Side-chain replacements in a minibinder against WrbA

The binder covered a helix, a neighboring strand and nearby loops on the multimeric flavodoxin WrbA from Bacillota, a surface that mixes charged, polar and hydrophobic side chains. None of these binders was made or assayed, so all structures and outcomes are predictions.

Target sequence: MKKILVVVCCGNLNGNTDKLANSFIEGLLETGHEVKKVFLGNKDIKGCKGCGACQLNHHICAIRDDMQDLYPLVNECDTIVIASPLYFWSISAIAKSFIDRLYALSTNDKYPRKNSILLMTAGDNQDWTFDHSLSYYHILTEALGWNDLGSYLAGGCKGESGNHSIDEKNLGEVYNFGKKII

Starting binder, 71 residues: GDRFFSRSDREALRRVRRIARYKDPRVAARILEFFYEEDRSGQYGVGLRDPRAQRILERLYLRARRRAARA

Co-folded model of the target and the binder:
Amino acid sequence: MKKILVVVCCGNLNGNTDKLANSFIEGLLETGHEVKKVFLGNKDIKGCKGCGACQLNHHICAIRDDMQDLYPLVNECDTIVIASPLYFWSISAIAKSFIDRLYALSTNDKYPRKNSILLMTAGDNQDWTFDHSLSYYHILTEALGWNDLGSYLAGGCKGESGNHSIDEKNLGEVYNFGKKII
Amino acid sequence: GDRFFSRSDREALRRVRRIARYKDPRVAARILEFFYEEDRSGQYGVGLRDPRAQRILERLYLRARRRAARA
């Protein structure tokens, strides 16, 4: 049994990324994992400024924003799920801000060990659509010493601000992926 | 019956009604409990906004929990 933090890194409640994450959570819960979900789209999370204050103050970031409430959740979980839309061939800006702020948890370039999972949505659906984001994710997990448990990348979601774009096939597949997390 | 809710709430209700029909009521109860508790706490579980839609989720969860207790 794992303690899983699912971080939804988009601006739209019940948008495609949120729908994908919820189906993954159904699978996790069916298997019996402990799950907490955080939606970043309604939070004020500034990017890391590189000030170094956290390294001089017991690993506490000096920036007083909504990230402060997330540090306990990150510390408590053994598994972190980054669920992000593909924005300009990368993870979302809010996802990147969240990740940058994890620097506060580091000591001498070492980070707390986690399992990690990537979930992504994109309007685009080419063989290379997720290549850059997936490469970034693999470099990130290697650098942080995180154990990559896999990813699910849902291309072909409508790229417009439409009301329906993620396919039921994607929701079914990611649900099955969630069931397979051991 | 959900024509009076927003599109977002109707989509979320469709998800919770499907979960309520899971064959194993213990699984249904566990998943519905998660979404019910997350929505109540403002952690945006399934994202229901309308209090009447939230009551539907609550009723489905309590029914699933009762069925799970009998299993």
């Amino acid at each position: 049994m794992k303690k899983i933090l699912v971080v939804v890194c988009c601006g739209n409640l019940n948008g495609n990324t949120d729908k994908l994450a919820n189906s993954f959570i159904e699978g996790l819960l069916e298997t019996g994992h402990e799950v907490k979900k955080v939606f970043l789209g309604n939070k004020d999370i500034k990017g890391c400024k590189g000030c170094g204050a956290c390294q001089l103050n017991h690993h506490i970031c000096a920036i007083r924003d909504d990230m402060q409430d997330l540090y306990p959740l990150v510390n408590e979980c053994d598994t972190i799920v980054i669920a992000s839309p593909l924005y300009f061939w990368s993870i979302s800006a809010i996802a990147k801000s969240f990740i940058d702020r994890l620097y506060a948890l580091s000591t001498n370039d070492k980070y707390p060990r986690k399992n990690s999972i990537l979930l992504m949505t994109a309007g685009d659906n080419q063989d290379w659509t997720f290549d850059h984001s997936l490469s970034y994710y693999h470099i990130l997990t290697e650098a942080l010493g995180w154990n990559d448990l896999g990813s699910y990348l849902a291309g072909g979601c409508k790229g417009e601000s439409g009301n329906h774009s993620i396919d039921e096939k994607n929701l079914g597949e990611v649900y099955n992926f969630g069931k397979k997390i051991i | 019956g959900d024509r009076f809710f927003s599109r977002s709430d109707r989509e979320a209700l469709r998800r919770v009604r499907r979960i309520a029909r899971y064959k194993d009521p213990r699984v249904a109860a566990r998943i519905l409990e998660f979404f019910y508790e997350e929505d109540r706490s403002g952690q945006y579980g399934v994202g229901l906004r309308d209090p009447r839609a939230q009551r539907i989720l609550e009723r489905l969860y309590l029914r699933a929990r009762r069925r799970a207790a009998r299993a």

The binder's first helix lay along target K19, N22 and E26, its second covered target I25, L29 and E30, and the following loop reached target K37 and F39. Residues not marked as the target's belong to the binder.

The first candidate, R15F+V16L, changed the first helix. R15 had formed a salt bridge with target E26, hydrogen-bonded to target S23 and the K19 backbone, and rested against target N22; V16 had no steady partner. It ranked worse than the start. F15 lay against target N22 and E26, while L16 stayed unengaged. Phenylalanine cannot make arginine's polar bonds, but the cost could have come from either replacement.

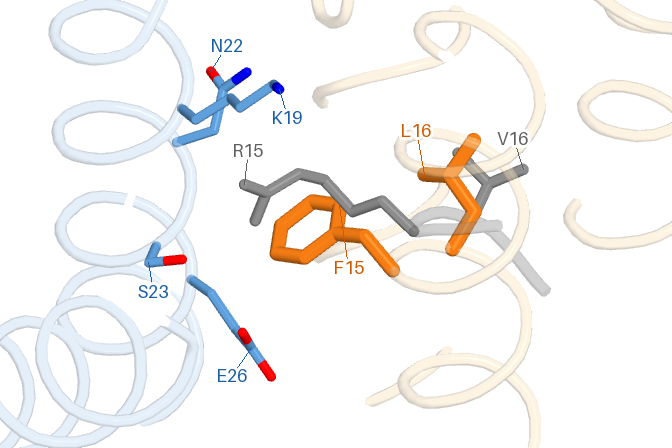
R15F+V16L near target K19, N22, S23 and E26, with old side chains gray, new ones orange and target residues blue. The close-ups each come from a single predicted structure, whose polar contacts are dashed; the text goes by what most predictions agree on, which may be fewer bonds.

R7K+Y44G altered R7, which touched target N163, and loop residue Y44, which lay against target L13, F39 and N42 and hydrogen-bonded to target K37 and N42. The pair ranked worse. K7 found no steady contact, G44 only grazed the surface, and G45 lost its backbone bond to target K37. Glycine probably left the patch uncovered and loosened the loop.

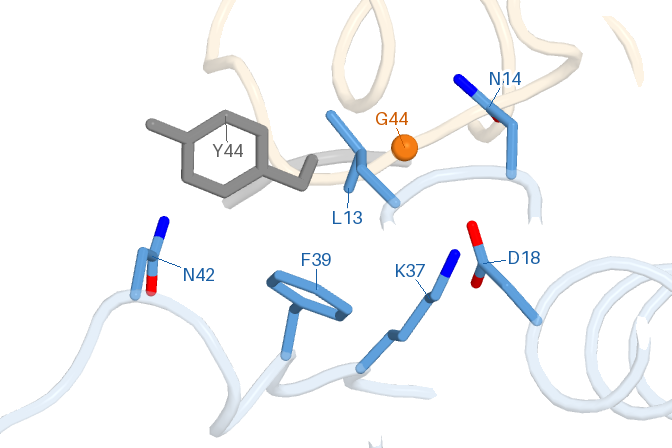
Y44G with target L13, N14, D18, K37, F39 and N42.

In R7H+R15F, the arginines facing target N163 and E26 were replaced together. This candidate ranked far worse. H7 brushed target S165, F15 met target N22 and E26, and S8 lost its bond to target N14, suggesting a less secure first helix.

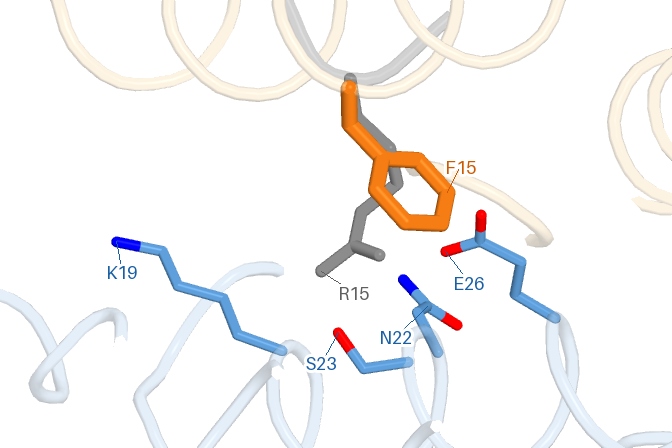
R15F with target K19, N22, S23 and E26.

E11K+Y44F reversed the first-helix charge paired with target K19 and removed the hydroxyl from the tyrosine beside target N42. It ranked far worse, and the binder could not be placed reliably. Repulsion between K11 and target K19 is a plausible cause, though it was not tested alone.

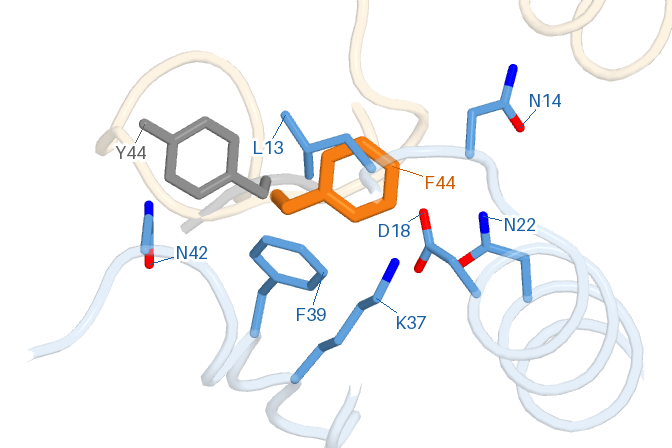
Y44F laid onto the earlier design's pose, with target L13, N14, D18, N22, K37, F39 and N42.

R15F+Y22K changed two partners of target E26: the salt-bridging R15 and the hydrogen-bonding Y22, in the loop between the helices. The combination ranked better and became the best design so far. K22 formed salt bridges with target E26 and E30 and a hydrogen bond to target Y175, while F15 rested on target N22. Since R15F had fared poorly in other pairings, lysine's fit to the acidic patch probably made the difference, perhaps by taking over the role of R15.

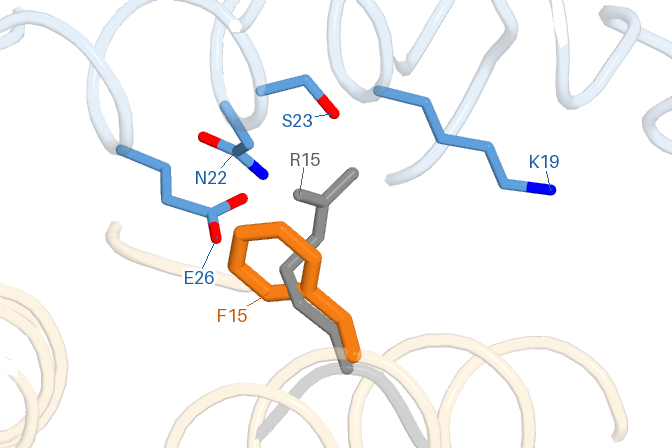
R15F beside target K19, N22, S23 and E26.

Built on that design, F15R+I19Y replaced the ring on target N22 and a first-helix isoleucine against target E26. The result ranked far worse. Y19 still touched target E26, but the restored arginine only skimmed target N14 and did not regain its old bonds. With K22 and a bulky tyrosine nearby, it may have lacked room.

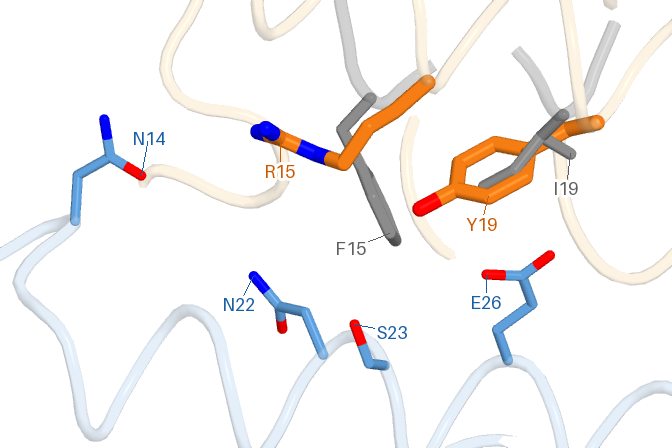
F15R+I19Y with target N14, N22, S23 and E26.

Next came F15T+Y44F. In the best design so far, F15 covered target N22, while Y44 lay on target L13, D18 and F39 and hydrogen-bonded to target D18 and the N14 backbone. This pairing ranked far worse. T15 made no steady contact, and F44 kept only target F39. Threonine's short reach and the missing tyrosine hydroxyl could both have contributed.

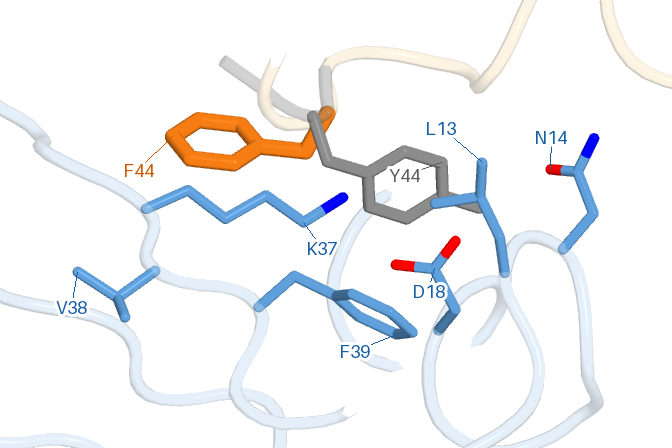
Y44F with target L13, N14, D18, K37, V38 and F39.

V27K+R49L replaced a second-helix valine against target E30 and a loop arginine that just reached target L13. It ranked worse, although K27 gained a salt bridge to target E30 and L49 settled on target L13. Those contacts do not explain the drop, but K22 lost its bond to target Y175, hinting that the lysines competed.

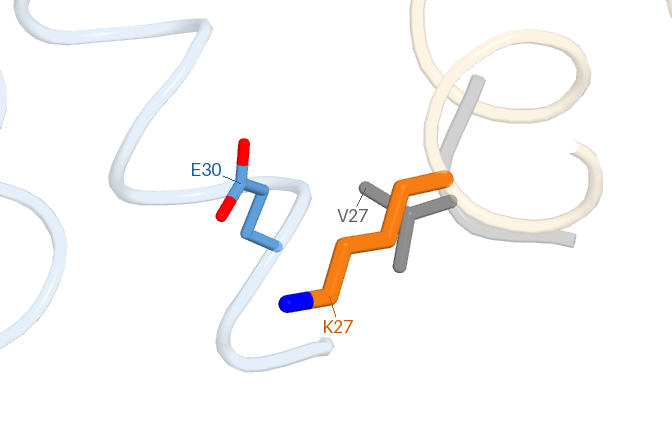
V27K with target E30.

S8R+A12T enlarged two first-helix residues facing target N14, which S8 hydrogen-bonded to and A12 lightly touched. The candidate ranked far worse, with no dependable binding arrangement. This close approach to the target's loop may leave space only for small side chains.

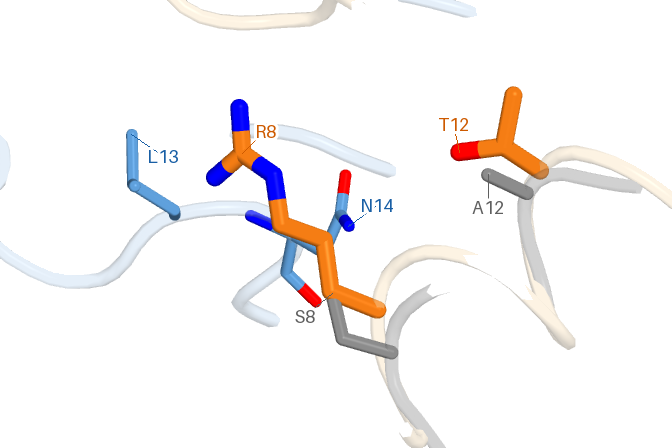
S8R+A12T laid onto the earlier design's pose, with target L13 and N14.

K22Y+F34W exchanged the lysine bridging target E26 and E30 and the second-helix phenylalanine covering target I25, L29 and V35. It too ranked far worse, and its position on the target was uncertain. Losing the salt bridges with R15 already gone was probably costly, and tryptophan may also have been too large.

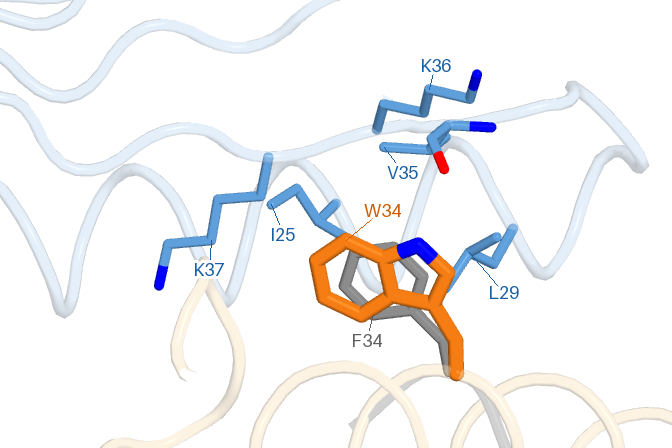
F34W laid onto the earlier design's pose, with target I25, L29, V35, K36 and K37.

R18L+G45Q changed a first-helix arginine paired with target E26 and the loop glycine whose backbone bonded to target K37. Together they ranked far worse. L18 had no steady partner, Q45 only grazed target K37, and K22 lost both salt bridges. The arginine may have helped seat the binder at the acidic patch, while glycine may have allowed a loop shape that glutamine resists.

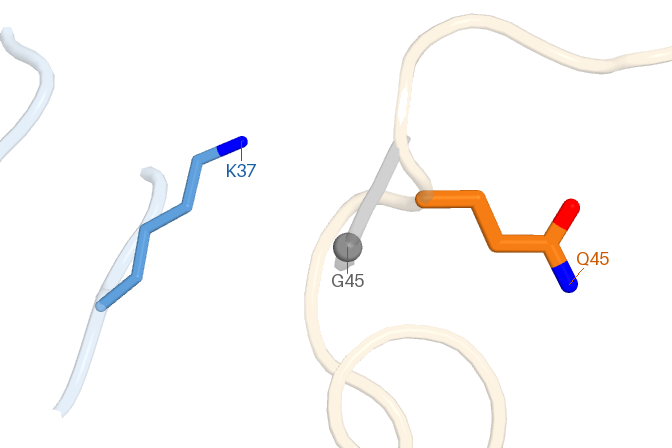
G45Q with target K37.

R7K+E38Q involved two lightly engaged residues, R7 near target S161 and N163, and E38 of the second helix near target K37. This candidate ranked better, and both replacements were carried forward. Q38 hydrogen-bonded to the backbone of target K37, and G45 gained a backbone bond to target N22, while K7 remained peripheral. E38Q seems the likelier contributor, because an amide can donate a hydrogen bond where a carboxylate cannot, but no candidate isolated it.

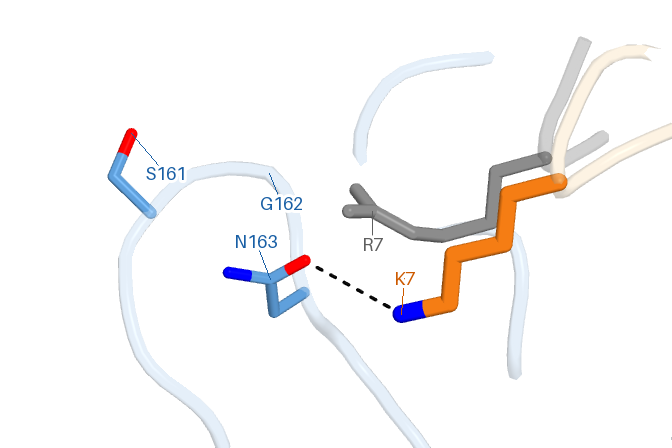
R7K with target S161, G162 and N163.

F34S+Y44T removed two rings from the new best design so far: F34 on target I25, L29, V35 and K37, and Y44 on target F39 and N42. The ranking was about the same. S34 kept target L29, and T44 touched target F39 and hydrogen-bonded to target N42. Gains elsewhere, including a salt bridge from R14 to target E168, may have offset the lost packing. Neither replacement was kept.

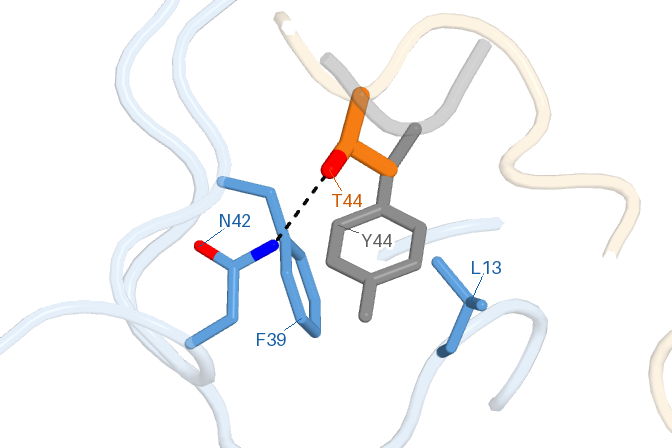
Y44T with target L13, F39 and N42.

F34P+Q43R changed the same phenylalanine on the hydrophobic patch, along with a loop glutamine that skimmed target K37 and F39. It ranked far worse. P34 retained only target L29, R43 brushed target L73, and the bonds from K22 to target Y175 and G45 to target N22 disappeared. As serine had been tolerated here, distortion of the helix by proline is a likelier explanation than loss of the ring.

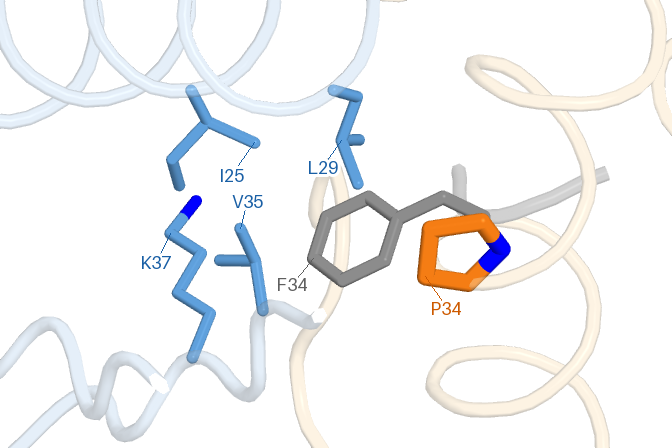
F34P with target I25, L29, V35 and K37.

V46A+R49Q altered two loop residues, V46 in faint contact with target N22 and R49 now without a steady partner. The candidate ranked roughly level and was not kept. A46 grazed target N14 and N22, and Q49 grazed target L13, so both positions appeared marginal to the interface.

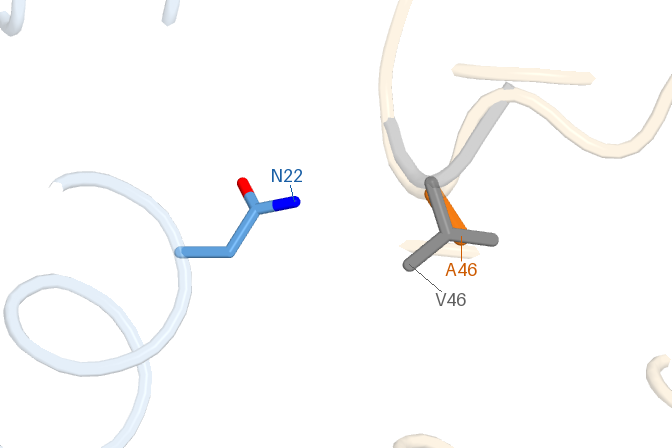
V46A with target N22.

The best design overall carried R7K+R15F+Y22K+E38Q. It ranked far better than the start, and its interface was predicted with confidence.

Final binder: GDRFFSKSDREALRFVRRIARKKDPRVAARILEFFYEQDRSGQYGVGLRDPRAQRILERLYLRARRRAARA

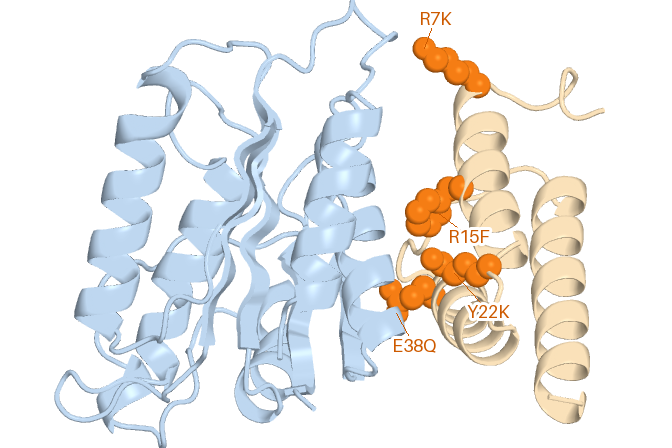
The whole final complex, with the target pale blue, the binder pale orange and side chains that differ from the start as orange spheres.

The predictions favored positive side chains at binder positions 18 and 22 for the acidic patch of target E26 and E30, and a negative one at 11 for target K19. Hydrophobic I19, V27, I31, F34 and F35 covered the target helix, as did F15, which was favored only alongside K22. At the strand, the preferred arrangement was an amide at 38 and glycine at 45, both bonded to target K37, with a hydroxyl-bearing side chain at 44 against target F39. The rings at 34 and 44 could be traded together for serine and threonine with little change. Because replacements came in pairs, the cautions are tentative, but the predictions argued against larger residues at 8 and 12, lysine at 11 or 27, tyrosine at 19, proline at 34, glycine or phenylalanine at 44, and removing the charge at 18 or 22.